# Fitting an antibody Fv to holo-[acyl-carrier-protein] synthase

The binder covers a largely helical surface of bacterial holo-[acyl-carrier-protein] synthase, where charged and aromatic side chains lie close together beside a loop. All structures and binding outcomes here are predictions from modelled complexes, not measurements.

Target: MIKGIGVDIIDIPRIKKMISGEGRFVEKIYSQNEIRYCQSKYRKEVHYAARFAAKEAFFKALGTGWRYGMKWQDISVEHDELGKPEIKLTGKTLENFNKNQCSHIHLSITHTKEYAAAVVVIE

Starting Fv: VH: EVQLVQSGAEVKKPGASVKVSCKASGYTFTDYEISWVRQAPGQRLEWMGYINPKNGKTKYNEKFTGRVTITRDTSASTAYMELSSLRSEDTAVYYCARTFPTVRGAPDYDVYYWGQGTLVTVSS VL: DIQMTQSPSSLSASVGDRVTITCRASQDIFIFLNWYQQKPGKAPKLLLYYASSLESGVPSRFSGSGSGTDYTLTISSLQPEDFATYFCQQYLSADETFGGGTKVEIK

Predicted complex (target, then binder):
Amino acid sequence: MIKGIGVDIIDIPRIKKMISGEGRFVEKIYSQNEIRYCQSKYRKEVHYAARFAAKEAFFKALGTGWRYGMKWQDISVEHDELGKPEIKLTGKTLENFNKNQCSHIHLSITHTKEYAAAVVVIE
Amino acid sequence: EVQLVQSGAEVKKPGASVKVSCKASGYTFTDYEISWVRQAPGQRLEWMGYINPKNGKTKYNEKFTGRVTITRDTSASTAYMELSSLRSEDTAVYYCARTFPTVRGAPDYDVYYWGQGTLVTVSS
Amino acid sequence: DIQMTQSPSSLSASVGDRVTITCRASQDIFIFLNWYQQKPGKAPKLLLYYASSLESGVPSRFSGSGSGTDYTLTISSLQPEDFATYFCQQYLSADETFGGGTKVEIK
Repeated sequence: MIKGIGVDIIDIPRIKKMISGEGRFVEKIYSQNEIRYCQSKYRKEVHYAARFAAKEAFFKALGTGWRYGMKWQDISVEHDELGKPEIKLTGKTLENFNKNQCSHIHLSITHTKEYAAAVVVIE
Repeated sequence: EVQLVQSGAEVKKPGASVKVSCKASGYTFTDYEISWVRQAPGQRLEWMGYINPKNGKTKYNEKFTGRVTITRDTSASTAYMELSSLRSEDTAVYYCARTFPTVRGAPDYDVYYWGQGTLVTVSS
Repeated sequence: DIQMTQSPSSLSASVGDRVTITCRASQDIFIFLNWYQQKPGKAPKLLLYYASSLESGVPSRFSGSGSGTDYTLTISSLQPEDFATYFCQQYLSADETFGGGTKVEIK
């Protein structure tokens, strides 16, 4: 029983500009775990962009937008023991997810040199 | 509950200085920046600068650099904004606001808390 | 150095009307946008954060939408207490900037 599906695509150079700036973009968007992971990578911007797309796709699949006090950092792209990316929820976003009687989140990520894309299915 | 209480209204002559206080309560004072913003009659809000109360570091809007000084007293949980060489166009309501966290891992509150405002009138 | 352009600068409306106010940023602000209501002599009151999230105690007739550079505040059915000035604020950059405001007047 699919409750929602979301897809997002993001321009990698746009994210590269934002993560290299002096602003608070990274700290406002990404969890501590995500920052640690992305900073360990050669092409950091690809991994930051993929996670941005995943979070956007998640909110689209949930269908409520940014309502109910949800934050970007509440949605963390992490990896299972096989290295497959997966979404972990915390905070107000997890509370809202459970309140909407959602149970499972499926994530797929891909990228090119210029774009990252993510698909999220919620059941 | 978070509160920012500002000092009372002031009337000043051109060339004088004004110092507005902003006393914070309901949270750990050093965990959040304090910003100062003003609003002249009929005008938009204009950011003046901020202070990190943990270390005292400041950043100023270039428009005000040289005339504005933002300080704090951590033992009194109070921030101060001093504007010197006052002109008639400095007549405005001056607000303090608690804004961005100063510490990593602190709760990220995207909700800003405002003081009640302080009217400063500059007239000859 | 993000510029916020707000429109209209003023509007006249009757109780019960639907009101729409827009803000445009000079660059992508990734929904880091607040909407405020301000009445004369009062500090700004936060209505919406993250462009569309309703602050506690704010009536549901207030709603927000938008992404990227274009954002909208909507009041679905204007009430007598809603006559005020409304403005947006970006908070992505350290140099937070504000829209010029929209005065909503009774008529």

H: and L: mark the binder's heavy and light chains, and unprefixed residues belong to the target. Numbering runs sequentially along each chain. Each candidate is built on and compared with the current lead, initially the starting Fv.

## 1. What does L:F30W do?

Prediction: The modelled interface deteriorates. In CDR-L1, L:F30 rests against R14, M18, F25 and F52. Tryptophan is bulkier and may not fit with the surrounding residues as they are, but the candidate's placement is too uncertain to tell.

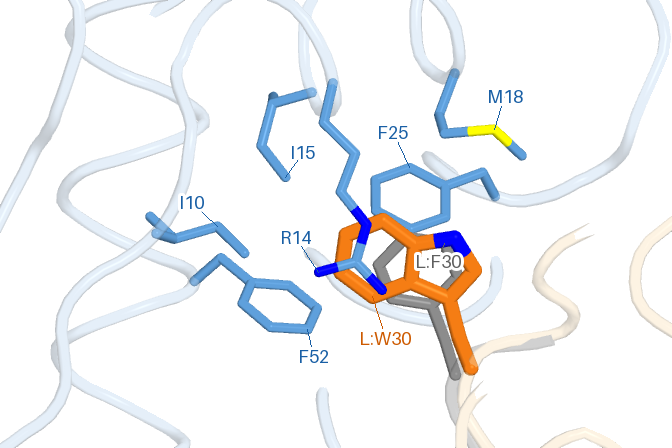
L:F30W near R14, M18, F25 and F52, with the old side chain gray, the new one orange and target residues blue. Only one of the repeated predictions is pictured each time, with dashes for its possible hydrogen bonds; the discussion ignores those that don't recur across predictions.

## 2. How does L:I31T/L:S53D/L:L92D fare?

Prediction: The combination is harmful and leaves no reliable binding geometry. L:I31 lies against W66 and W72, L:L92 against M18 and F25, and L:S53 grazes W66 and R67. Making the isoleucine and leucine polar plausibly sacrifices hydrophobic contact.

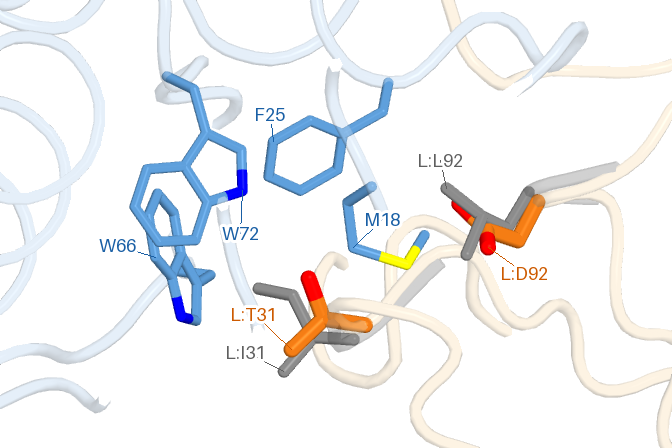
L:L92D and L:I31T overlaid on the lead's pose, near M18, F25, W66 and W72.

## 3. Does L:A94S matter?

Prediction: It is harmless, but no improvement. The CDR-L3 alanine has no consistent partner, and serine only brushes R24. Elsewhere L:Y49 settles against Y68. The current lead stays.

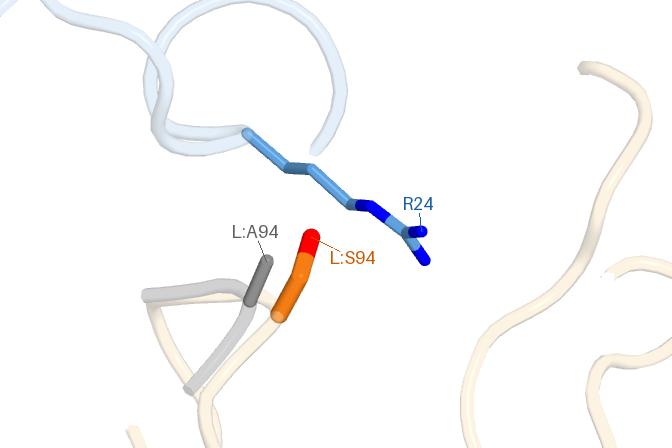
L:A94S beside R24.

## 4. What comes of L:F30W/L:S53D/L:Y91D?

Prediction: The modelled interface improves, and this becomes the current lead. Where L:Y91 simply leaned on K28, aspartate forms a salt bridge and a backbone hydrogen bond with it. L:W30 contacts R14, F25 and F52, while L:D53 skims R67, Y68 and G69. L:D28 trades its R14 salt bridge for a backbone hydrogen bond, and L:Q27 also bonds to R14.

Since L:F30W is harmful alone, its effect appears to depend on context. Pairing with K28 is a plausible source of the gain, though it is not tested separately.

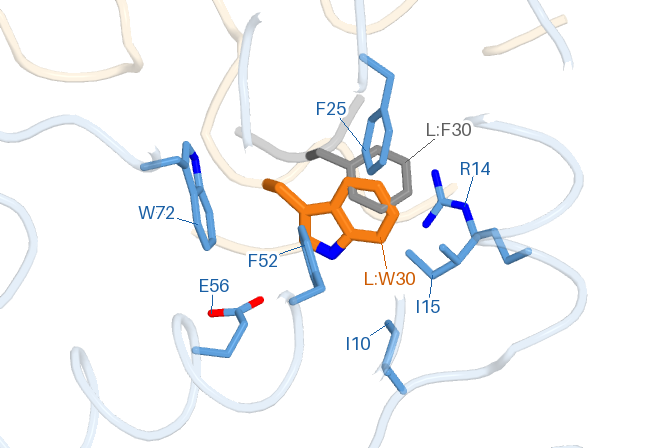
L:F30W among R14, F25, F52 and W72.

## 5. What happens with H:T99D/L:D28P/L:L92R?

Prediction: The interface deteriorates sharply, with no dependable pose. H:T99 has only a glancing contact with R24. Proline could distort the L:D28 backbone that bonds to R14, and arginine puts charge where L:L92 meets nonpolar M18 and F25. Either could be responsible.

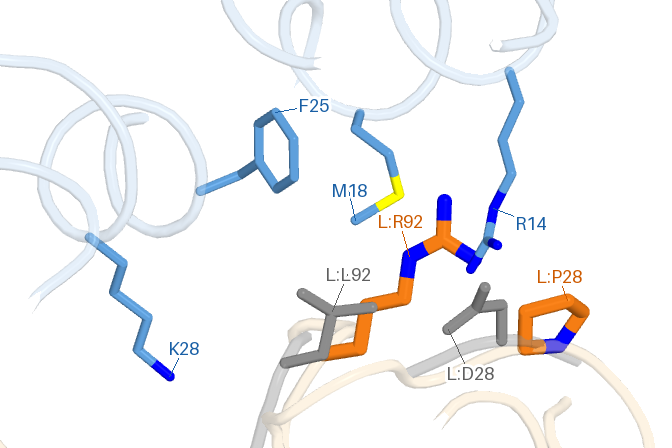
L:L92R and L:D28P overlaid on the lead's pose, near R14, M18 and F25.

## 6. Does L:F32M/L:L54I/L:D91N shift the balance?

Prediction: The modelled interface holds level, so the lead is retained. Methionine keeps the contacts of L:F32 with K28, I29 and W72, and position L:54 still just reaches Y68. L:N91 replaces the K28 salt bridge with a hydrogen bond and keeps the backbone bond, suggesting that a neutral acceptor can serve here. H:D108 loses contact with K71.

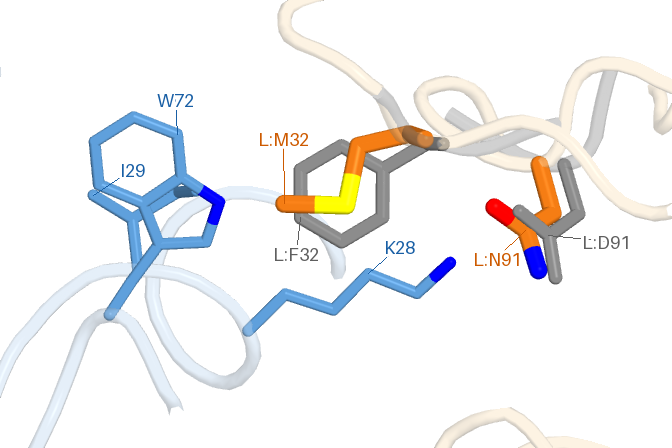
L:F32M and L:D91N beside K28, I29 and W72.

## 7. What about H:F100W/L:D91S/L:L92P?

Prediction: These substitutions are harmful together. They enlarge the CDR-H3 ring lying on R24 and K28, remove the charge paired with K28, and replace the leucine covering M18 and F25. The resulting pose is uncertain, so the blame cannot be divided.

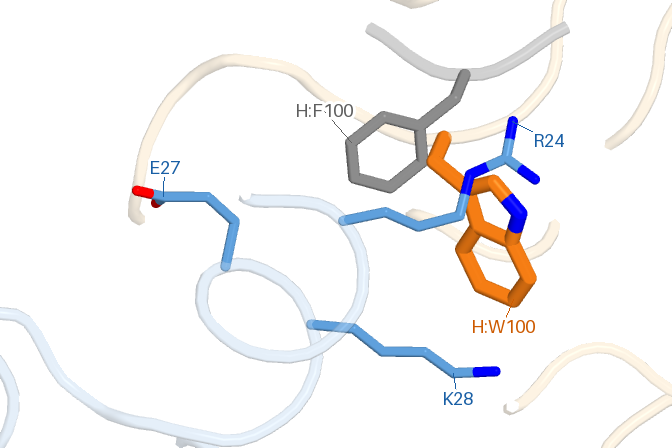
H:F100W near R24, E27 and K28.

## 8. What is the effect of H:R104M?

Prediction: This single substitution is very harmful. In the current lead, the CDR-H3 arginine forms a salt bridge with E27 and a hydrogen bond with Q32. Methionine cannot reproduce those bonds, which probably explains why the Fv no longer finds a clear position.

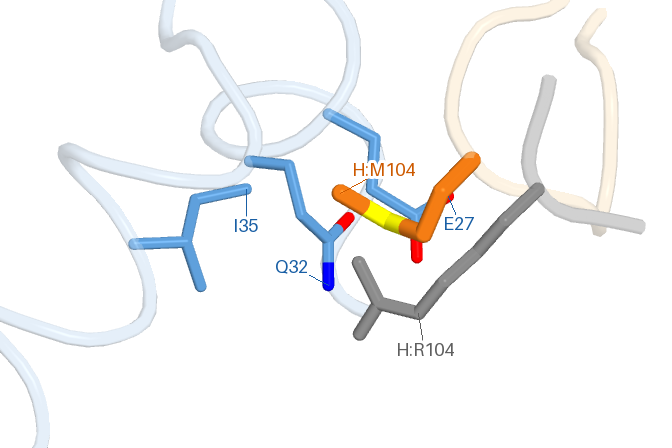
H:R104M near E27, Q32 and I35.

## 9. How does H:R104K/L:Y49S compare?

Prediction: The modelled interface worsens, and its geometry is unresolved. Lysine keeps the charge but lacks arginine's broad guanidinium group, which may be needed to span E27 and Q32. Framework residue L:Y49 only grazes Y68, but shrinking it could also contribute.

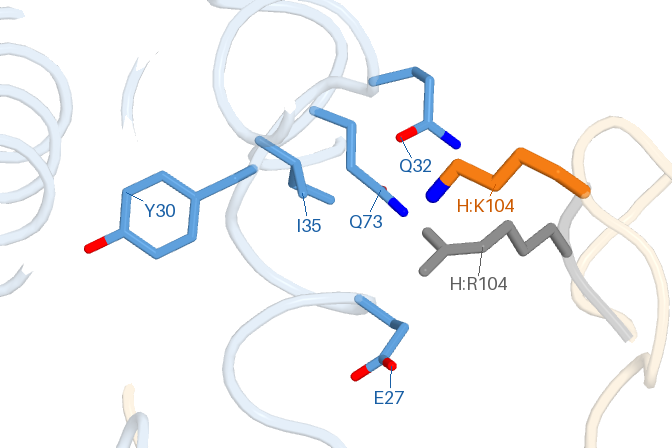
H:R104K near E27 and Q32.

## 10. Where does H:R104K/L:L54H/L:L92D lead?

Prediction: To a large deterioration, without a trustworthy pose. The arginine at E27 and Q32 is gone again, and a carboxylate replaces the leucine on M18 and F25. L:L54 has little contact with Y68 to lose, so the other substitutions seem likelier causes.

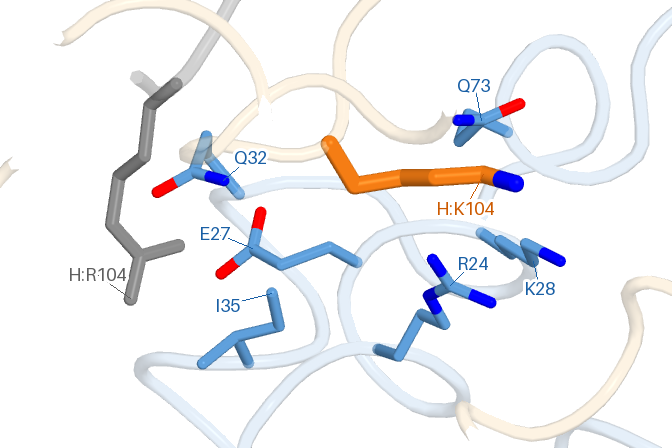
H:R104K overlaid on the lead's pose, near E27 and Q32.

## 11. What does H:P107I/L:I31G/L:Y50R bring?

Prediction: The set is helpful and is carried forward. L:Y50 has no stable contact in the lead, whereas arginine lies along W66 and G69. Glycine gives up most of the contact L:I31 makes with W66, perhaps making room, and L:F32 now reaches that ring. H:I107 lightly touches K71 and Q73, where proline has no regular partner. H:Y50 also gains a hydrogen bond to E22. The credit belongs to the set as a whole.

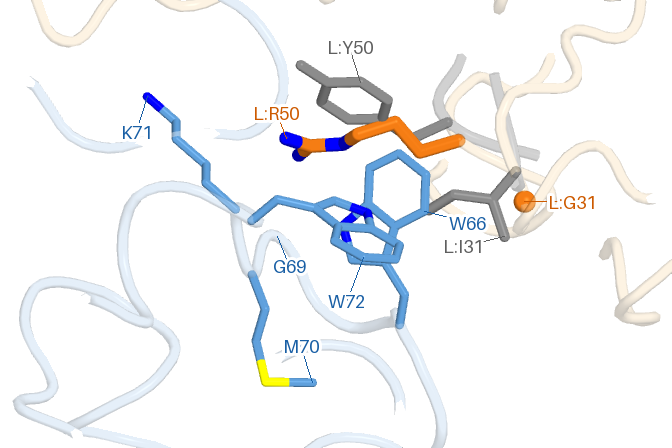
L:Y50R and L:I31G near W66, G69 and W72.

## 12. How does the model treat H:G105Y/L:D28E/L:W30V?

Prediction: The interface suffers badly, and no convincing arrangement emerges. Valine is probably too small to cover I10, R14, M18 and F52 as L:W30 does. Tyrosine also adds bulk at H:G105, close to Q32, and glutamate lengthens the residue whose backbone bonds to R14.

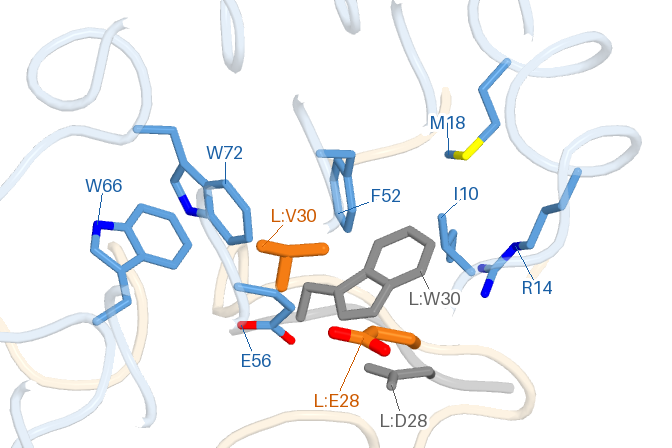
L:W30V and L:D28E overlaid on the lead's pose, near I10, R14, M18 and F52.

## 13. What follows from H:F100L/L:R50P/L:D53Y?

Prediction: A steep deterioration. H:L100 keeps R24 but loses K28, and L:P50 keeps W66 but loses G69. L:Y53 rests on Y68 and G69 without the hydrogen bonds that aspartate makes to their backbone. The bonds from H:Y50 to E22 and L:Q27 to R14 also disappear. A restored salt bridge from L:D28 to R14 and a backbone bond between L:L92 and R24 apparently cannot compensate.

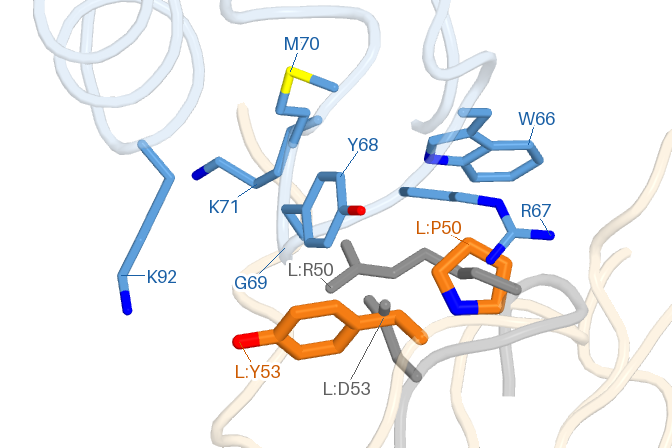
L:D53Y and L:R50P beside W66, Y68 and G69.

## 14. What changes with H:G105K/L:W30T/L:A94K?

Prediction: This candidate is strongly harmful and cannot be placed with confidence. Threonine removes the large ring from the I10, R14, M18 and F52 patch. The lysines add bulk and charge at positions that only skim the target, H:105 by Q32 and L:94 by E22 and R24. The lost ring is a likely cause, but is not isolated.

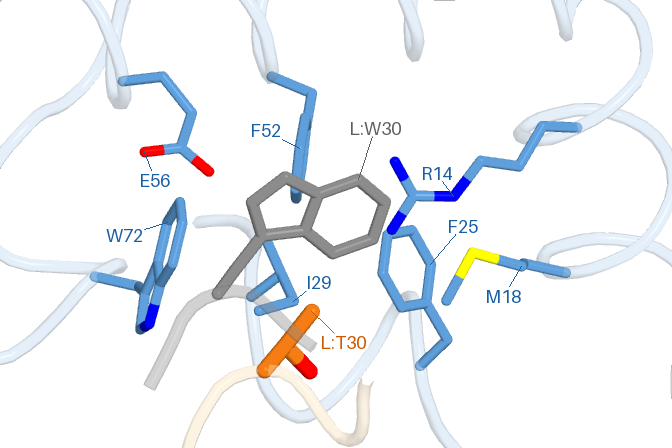
L:W30T near R14, M18, F25 and F52.

## 15. What does H:T99D do alone?

Prediction: It is helpful, giving a new lead. Threonine's faint contact with R24 becomes a salt bridge, as suits an acid facing arginine. H:R104 gains hydrogen bonds to the backbone of E27 and Y30, while H:Y50 releases E22. This suggests that candidate 5 suffers from its other substitutions, although the background differs.

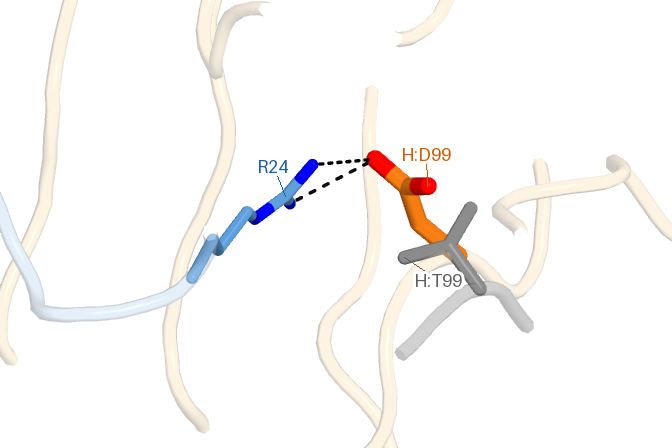
H:T99D beside R24.

## 16. What is the result of L:R50Y/L:A94S?

Prediction: The modelled interface improves, and both substitutions are kept. L:R50 contacts W66, G69 and the M70 backbone, whereas the restored tyrosine lies against W72 and hydrogen bonds to it. L:A94 only brushes R24, but serine's hydroxyl bonds to E22, a contact absent in candidate 3.

CDR-H3 contacts shift too. H:D108 pairs with K71, and H:Y109 engages K71 and the K28 backbone, while H:R104 loses its E27 salt bridge and its bonds to the target backbone. Neither substitution can be credited alone.

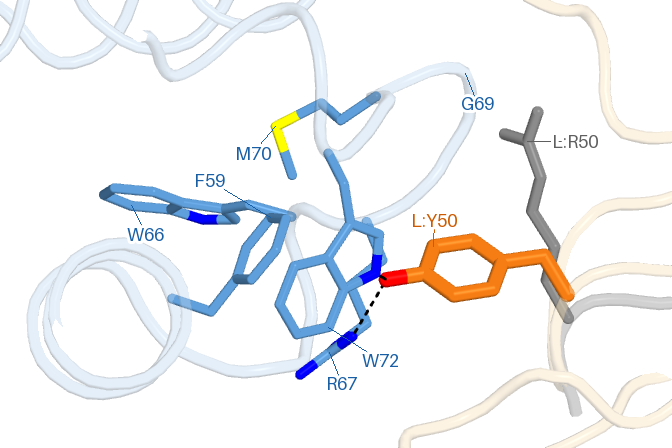
L:R50Y near W66, G69, M70 and W72.

## Which design comes out best?

Candidate 16 is predicted to be far better than the start, with a confidently modelled interface. It carries H:T99D/H:P107I/L:F30W/L:I31G/L:S53D/L:Y91D/L:A94S.

Final Fv: VH: EVQLVQSGAEVKKPGASVKVSCKASGYTFTDYEISWVRQAPGQRLEWMGYINPKNGKTKYNEKFTGRVTITRDTSASTAYMELSSLRSEDTAVYYCARDFPTVRGAIDYDVYYWGQGTLVTVSS VL: DIQMTQSPSSLSASVGDRVTITCRASQDIWGFLNWYQQKPGKAPKLLLYYASDLESGVPSRFSGSGSGTDYTLTISSLQPEDFATYFCQQDLSSDETFGGGTKVEIK

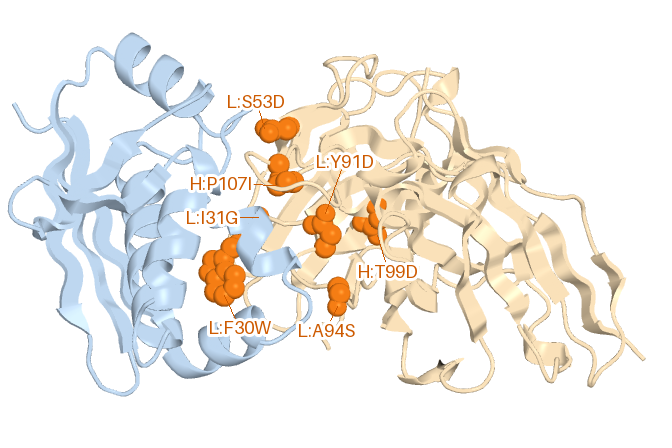
The final complex, with the target pale blue, the binder pale orange and side chains that differ from the start as orange spheres.

## What does this target want from a binder?

The predictions favor acids facing the target's basic residues: H:E33, H:D99 and L:E96 at R24, H:D108 at K71, and L:D91 at K28, where asparagine also appears tolerable. Smaller polar contacts add to these, with L:S94 bonding to E22 and L:D53 to the G69 backbone.

They also favor hydrophobic cover: a large aromatic at L:30 over I10, M18 and F52, leucine at L:92 on M18 and F25, and phenylalanine at H:100 across R24 and K28. L:F32, L:Y50 and H:Y109 surround W72. Arginine is the safest choice at H:104, although its role in the final pose is less clear.

The models argue against methionine at H:104. On the weaker evidence of combined substitutions, they also discourage lysine there, small residues at L:30, charge or proline at L:92, and bulk at H:105.